Mutations in a minibinder designed against EST3

The target is the telomere replication protein EST3 from Torulaspora.

Target sequence: MPKTILSSSSKQKDTVFLLPWIEKSIGPLIADESDIRLPVFNFIPKLQLKDLRKPQLSPRILRNPSHFVKVVKFHSVNRFQVFATVRDSAHQILVEFTPQCVSEFERTHRSRITLETEHSLFIISDCKLYHRDRNYILKNFGIDMKNWQSAANHKRCSTIPVLIVNQASQFEMDQIESFEHFPYLYTL

Starting minibinder: SVIEAARAYVRDPNQTVEDSSNYAALLYLLLREGEKEARKALIEVAEVHRKLRGFAGDKVEVRDEN

Predicted structure:
């Protein structure tokens, strides 16, 4: 299938579709309550093409805005999962692309969710939110959370929320990449 | 369908950045799966989105890259 590219005549630093949704959606889950570790199983709903073709669309589809991200860094691959940092127009977070997500992406886009898609704009969906502890983050992302202890309110949290992404689609658009450094949501 | 809903949305006096972004994403996914009827609607919704974001005067085009 030929690639379809959405292009803009604007010479912008970021695409108009990269909205600052991460802080509002995930920020409240970075609480001082040390016992809050419950996963959110349907944090971002699944998208199915059959649902998009129905005569009457589900309110779930219409009321759940698309979640655009750019991949900032690929940390590792473990058991066919890809561990990465993504960002919106304001903040970075940690994500895990599931084996199903990776496999389906490679089949449909004929490329890997790796350096080949660096700086690409993604639409993510079918996401769960899990709280991961320090050992897990160090093992899979290579990041020691104690280096993130600058935020006073976050000293008491032994875990951070991470998105488990089961669907990712590349939104192909001409764009100028921003080279501004974006903070991890967790250090605010 | 999303195509029909987007055509109505373009004429809706109540438009938001979140809605226009969402329609554009959904139409793009359909277009990638071969639903060529989504192309015109995607261009129109993307232009709505740009105007809402304050980028008036820009144009949005959909092109194929083989």
């Amino acid at each position: 299938m030929p690639k379809t590219i959405l292009s803009s005549s604007s010479k912008q630093k970021d695409t108009v579709f990269l909205l600052p949704w991460i802080e509002k959606s995930i920020g409240p889950l970075i609480a001082d309550e040390s016992d809050i570790r419950l996963p959110v199983f349907n944090f971002i709903p699944k998208l199915q093409l059959k649902d998009l073709r129905k005569p009457q669309l589900s309110p779930r589809i219409l009321r759940n805005p698309s979640h655009f991200v750019k991949v900032v860094k690929f940390h590792s691959v473990n058991r066919f999962q890809v561990f990465a940092t993504v960002r919106d127009s304001a903040h970075q977070i940690l994500v895990e692309f599931t084996p199903q997500c990776v496999s389906e992406f490679e089949r449909t886009h004929r490329s890997r969710i790796t350096l080949e898609t660096e700086h690409s704009l993604f639409i993510i969906s079918d996401c769960k939110l899990y709280h991961r502890d320090r050992n897990y983050i160090l093992k899979n992302f290579g990041i020691d959370m104690k280096n993130w202890q600058s935020a006073a309110n976050h000293k008491r949290c032994s875990t951070i929320p991470v998105l488990i992404v089961n669907q990712a689609s590349q939104f192909e658009m001409d764009q100028i990449e921003s080279f501004e450094h974006f903070p991890y949501l967790y250090t605010l | 369908s999303v195509i029909e809903a987007a055509r109505a949305y373009v004429r809706d006096p109540n438009q938001t950045v979140e809605d226009s972004s969402n329609y554009a994403a959904l139409l793009y996914l359909l277009l990638r799966e071969g639903e060529k009827e989504a192309r015109k609607a995607l261009i129109e919704v993307a232009e709505v989105h740009r105007k809402l974001r304050g980028f008036a005067g820009d144009k949005v085009e959909v092109r194929d890259e083989n």

All structures and effects on binding described here are inferred by computation, and none has been observed experimentally.

1. The first candidate, S1Y, scores below the starting design, which remains the running best. At the binder's N-terminus, serine touches target R53 and makes backbone hydrogen bonds with target K54 and P55. Tyrosine lies against target R53 and P55 but lacks those bonds. The ring seems to offer no net advantage here, although small changes elsewhere make the cause hard to isolate.

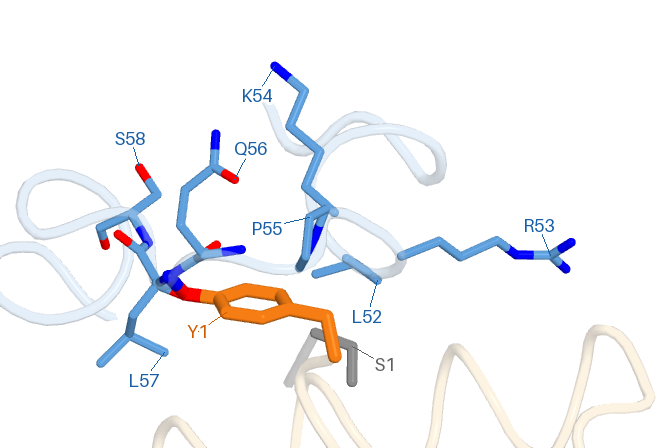
S1Y beside target R53, K54 and P55, with the old side chain in gray, the new one in orange and target residues in blue. In every panel, a dashed line is a polar contact in that particular model; the text follows the consensus of the predictions, so the two can differ.

2. With D58L, the modelled interaction gets stronger, and this candidate becomes the running best. In the binder's C-terminal tail, aspartate hydrogen-bonds to target S10, whereas leucine rests against target L6 and S8. The tail also pairs differently: binder K59, E61 and R63 now form backbone bonds with target S7, I5 and K3, a shift of two residues. A hydrophobic partner for target L6 may stabilize this alignment.

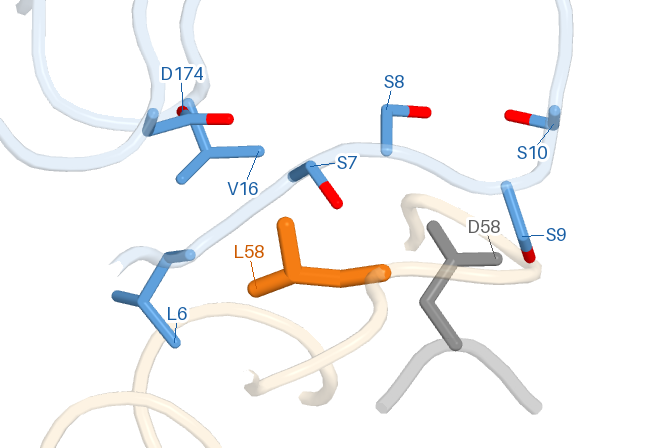
D58L with target residues L6 through S10.

3. E33M scores about level with the running best and is not retained. Glutamate and methionine at this position in the binder's second helix both touch target L49. The contact probably needs only the hydrocarbon portion that the two side chains share.

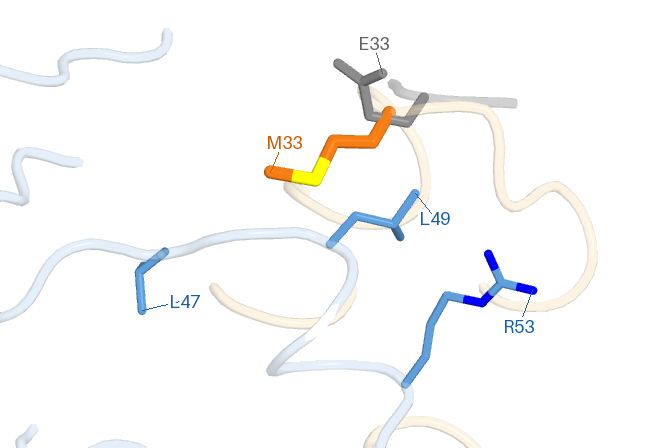
E33M near target L47, L49 and R53.

4. The calculation strongly disfavors R32Q. The arginine, also in the second helix, lies against target H109, hydrogen-bonds to it and forms a salt bridge with target E172. With glutamine, the binder cannot be placed reliably, so its new contacts are unknown. A shorter, neutral side chain presumably cannot replace arginine's reach and charged hydrogen-bonding tip.

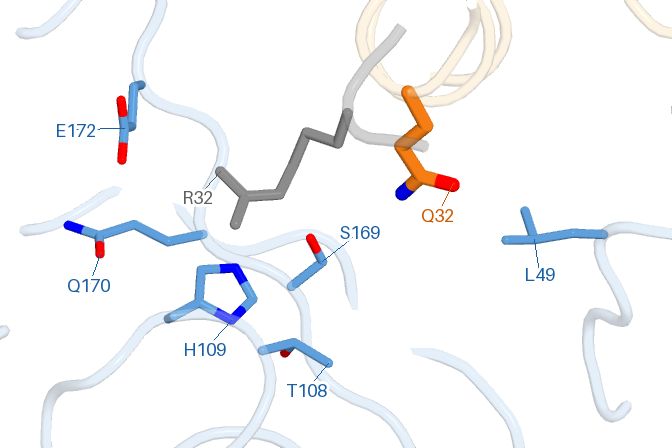
R32Q laid onto the earlier design's pose, near target H109, Q170 and E172.

5. For E65R, the predicted effect is essentially neutral, and the running best stands. Near the end of the binder's tail, glutamate only grazes target M1 and K3. Arginine contacts target K3 and I5 and makes a backbone hydrogen bond with that lysine, but also brings two positive charges close together. Repulsion may cancel the added contact, or this position may simply matter little.

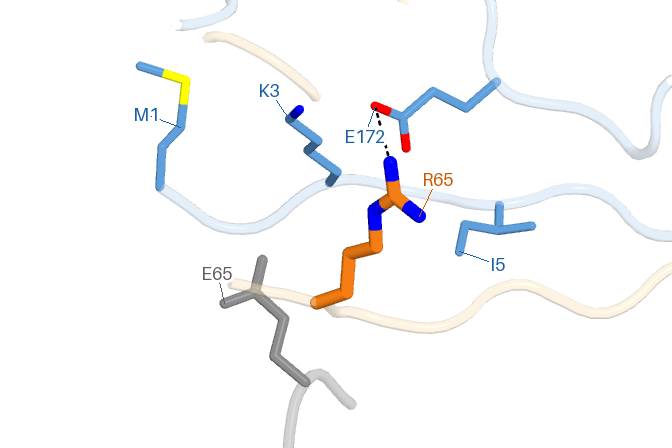
E65R alongside target M1, K3 and I5.

6. L42D scores far below the running best. Leucine in the binder's third helix makes a hydrophobic contact with target M173, and the aspartate variant yields no trustworthy model of the complex. A charge is likely to be costly against methionine, and aspartate, a poor helix former, could also unsettle the binder's own fold.

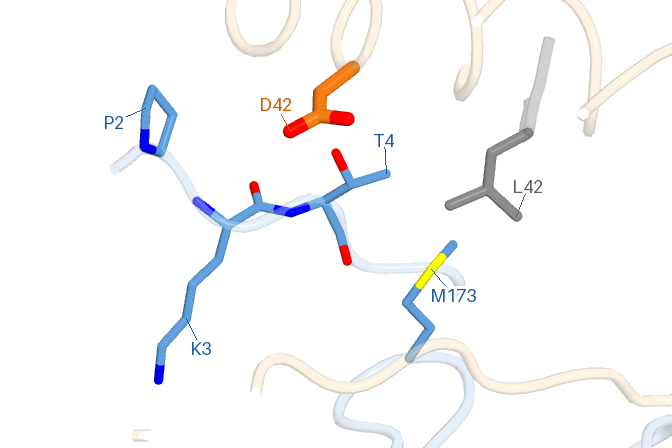
L42D superimposed on the earlier design's pose, near target P2, T4 and M173.

7. The modelled interaction gets weaker with A24W. Alanine in the second helix sits against target F17. Tryptophan touches the same ring but finds no additional partner. Although a few hydrogen bonds appear elsewhere, binder H49 loses contact with target F17 and binder R53 with target L19. This suggests that the large side chain crowds a patch where alanine already fits.

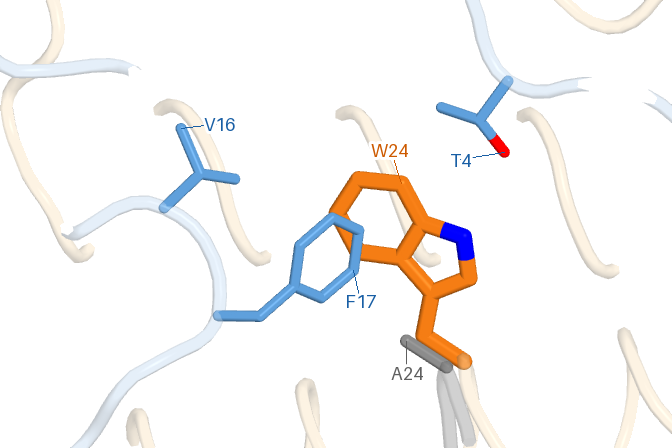
A24W next to target T4, V16 and F17.

8. E35P has a negative predicted effect. In the loop after the binder's second helix, glutamate forms a salt bridge with target R53, whereas proline keeps no consistent contact with the target. Binder R32 also loses its hold on target H109, and binder L30 trades target L52 for target R53. Both the missing charge pair and a more constrained loop could contribute.

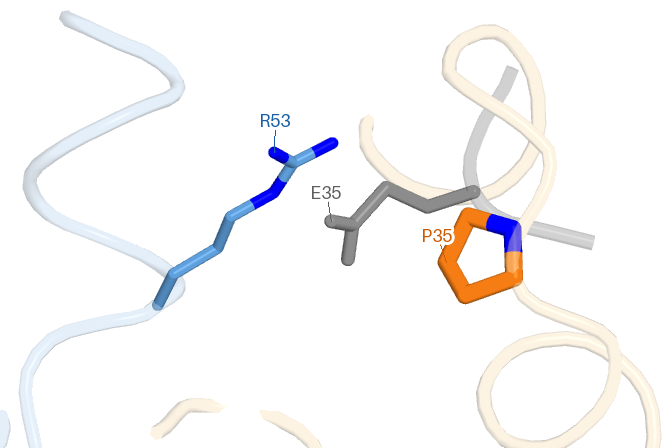
E35P and target R53.

9. L26P is heavily disfavored by the calculation. Leucine, in the middle of the second helix, fits among target L47, L52 and I61. Proline reaches only target L52, and nearby binder L29 loses contact with target I123. Proline probably underfills this hydrophobic site and, lacking a backbone amide hydrogen, may distort the helix as well.

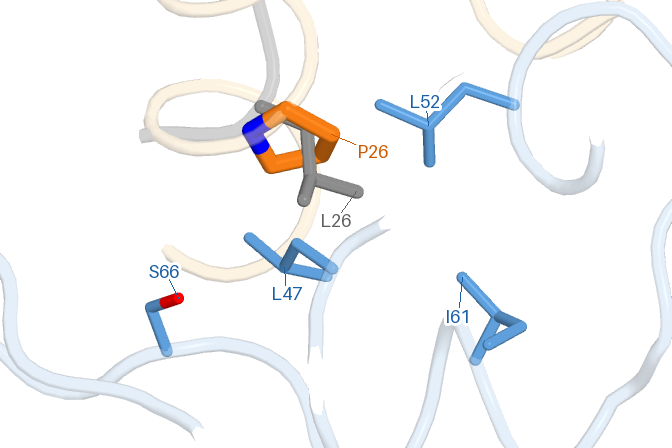
L26P among target L47, L52 and I61.

10. V60P scores above the running best and replaces it, joining D58L. In the tail, valine touches target L6, while proline touches both target T4 and L6. Binder Y28 gains a contact with target M1 and a hydrogen bond to the backbone of target P2, although the bond between binder K59 and target S7 disappears. With no helix to interrupt here, proline's rigid ring may hold the tail in a shape suited to the target's N-terminal segment.

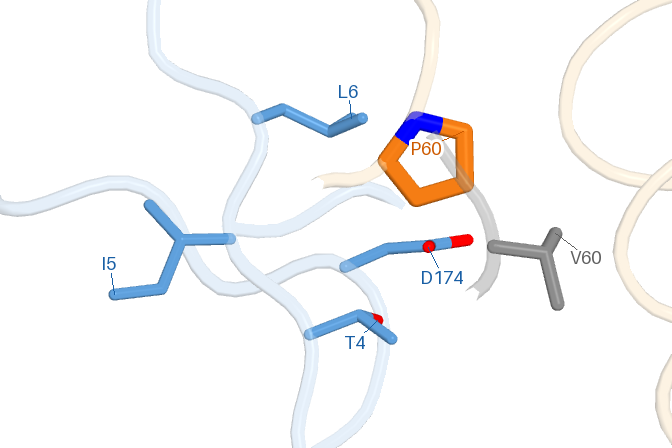
V60P near target T4, I5 and L6, with the old binder laid onto the new pose.

11. N22F makes the modelled interaction much weaker. Asparagine in the second helix hydrogen-bonds to the backbone of target I61 and to both the backbone and side chain of target S66. Phenylalanine leans against target L62 and P65, leaving just one bond, from its own backbone to target S66. This target loop appears to need a compact polar partner, a role that hydrophobic bulk cannot fill.

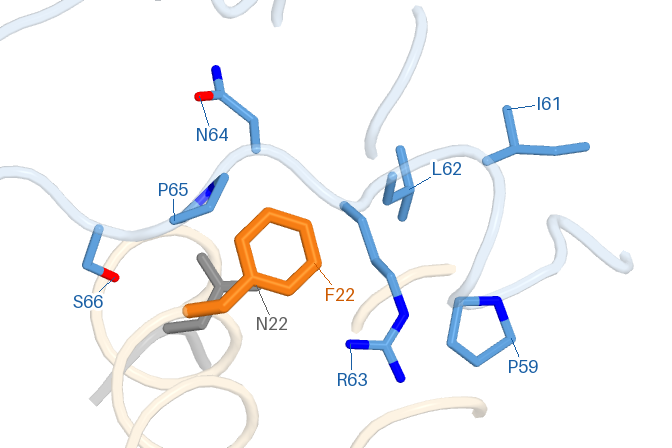
N22F beside target I61, L62, P65 and S66.

12. The predicted effect of R32T is strongly negative. In the current running best, the arginine touches target M1 and H109 and hydrogen-bonds to target H109, S169 and the backbone of Q170. Threonine, like glutamine earlier, leaves the binder without a dependable placement. Together the two candidates suggest that polarity alone is insufficient, and that arginine's length and multiple hydrogen-bond donors matter.

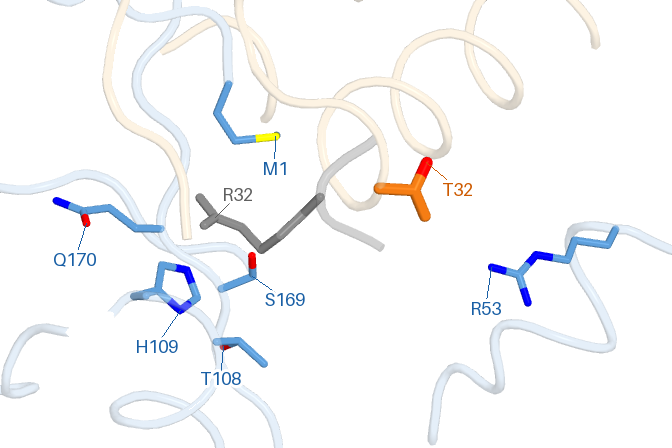
R32T overlaid on the earlier design's pose, near target M1, H109, S169 and Q170.

13. A24E falls far below the running best in score. Alanine's methyl group meets target F17, but with glutamate no credible binding arrangement emerges. Taken with A24W, this points to a tight, nonpolar space in which extra size is unwelcome and a partly buried charge more so.

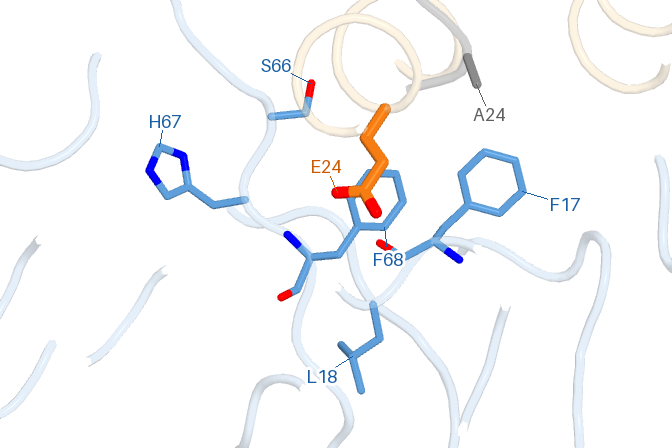
A24E placed on the earlier design's pose, near target F17, L18 and F68.

14. The calculation favors V2F, which is carried forward with D58L and V60P. At the start of the binder's first helix, valine touches target L52 and L57 and makes a backbone hydrogen bond with target L52. Phenylalanine preserves all of this and extends to target L62. Binder S1 loses its contacts with target R53, K54 and P55, but fuller coverage of the leucine cluster apparently outweighs that loss.

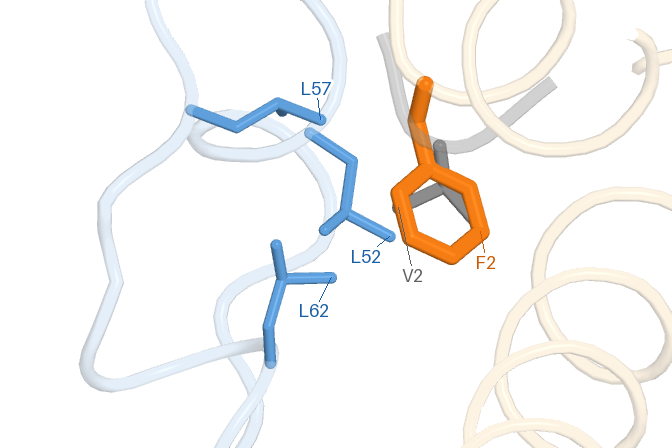
V2F with target L52, L57 and L62.

15. With H49M, the modelled interaction weakens sharply. Histidine in the third helix lies against target V16 and F17 and hydrogen-bonds to the backbone of target V16. Methionine keeps both nonpolar contacts but cannot supply that bond. Contacts also shift farther away, with binder F2 and Y28 losing hydrogen bonds to target L52 and P2, respectively. The histidine's bond may therefore help position the binder as a whole.

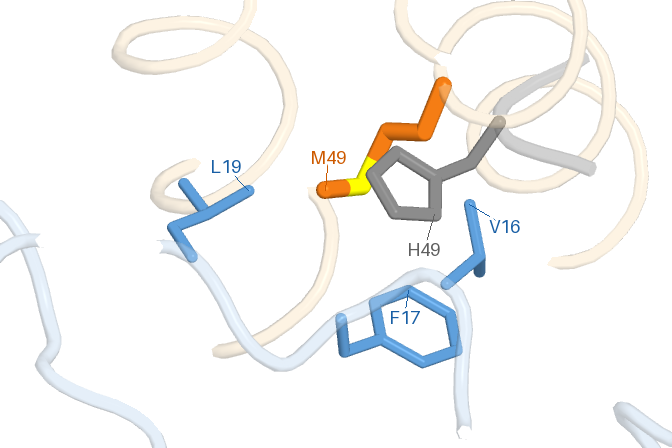
H49M near target V16, F17 and L19.

16. F55L scores much lower than the running best. In the loop following the third helix, phenylalanine touches target V16 and I176, while leucine makes no lasting target contact. Binder R50 and R53 also lose touch with target L6 and L19, respectively. Leucine is hydrophobic too, so the aromatic ring's greater reach and flat surface are the likely requirements.

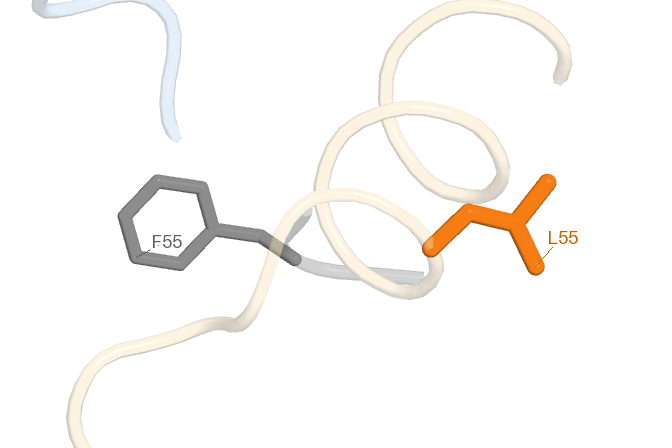
F55L, with the old binder laid onto the new pose and no target residue close enough to be drawn.

17. Y28T has a large negative predicted effect. From the second helix, tyrosine contacts target M1, F171 and M173 and hydrogen-bonds to the backbones of target P2 and E172. Threonine touches only target I123 and F171. The binder shifts position, and its N22 loses the bond to target I61. Threonine is probably too short to link the target's N-terminus with the segment around F171 as tyrosine does.

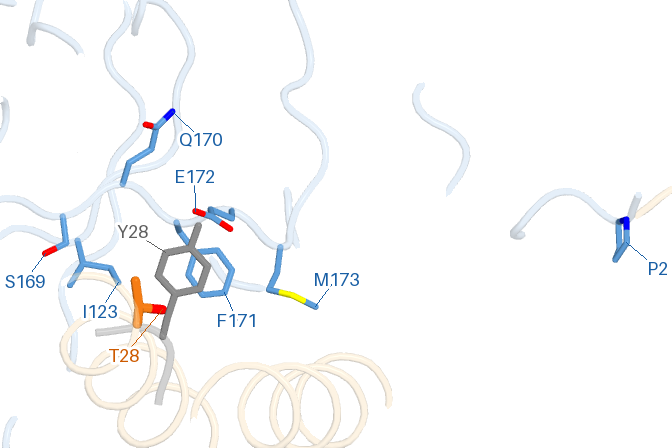
Y28T among target P2, I123, F171, E172 and M173.

The best design overall is the fourteenth candidate, V2F/D58L/V60P. It scores far above the starting design, and its interface is predicted with confidence.

Final minibinder: SFIEAARAYVRDPNQTVEDSSNYAALLYLLLREGEKEARKALIEVAEVHRKLRGFAGLKPEVRDEN

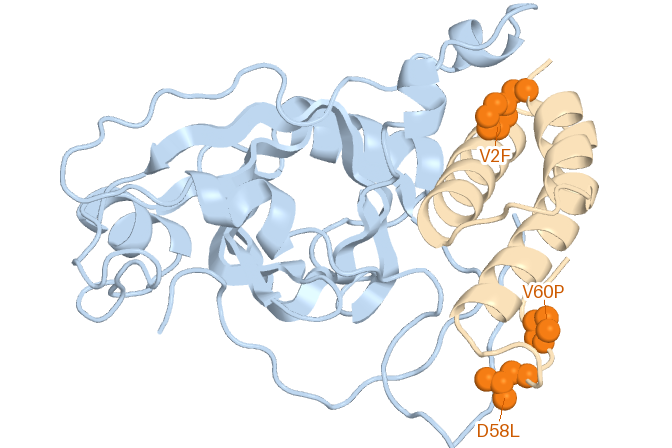
The whole final complex, with the target in pale blue, the binder in pale orange and the side chains that differ from the start as orange spheres.

Against EST3, the predictions favor a binder whose second helix combines hydrophobic fit with well-placed hydrogen bonds. Binder position 22 suits asparagine, bonded to the target loop from I61 to S66, and position 24 suits a small nonpolar residue against target F17. Leucine at binder position 26 fills the site at target L47 and L52. Tyrosine at binder position 28 spans target P2 and E172, while arginine at 32 reaches target H109, S169 and Q170.

Around this helix, the calculation prefers binder F2 over the target's leucine cluster, binder E35 opposite target R53 and binder L42 against target M173. Target V16 is best served by a hydrogen-bonding histidine at binder position 49 and an aromatic ring at 55. In the tail, binder L58 and P60 are favored along target L6, whereas positions 33 and 65 each tolerate the one substitution tried.

The predictions argue against charge at binder positions 24 and 42, large rings at 1, 22 and 24, and proline at 26 or 35. They also disfavor shortening binder Y28, R32 or F55, and exchanging the hydrogen bonds of binder N22 or H49 for purely hydrophobic contact.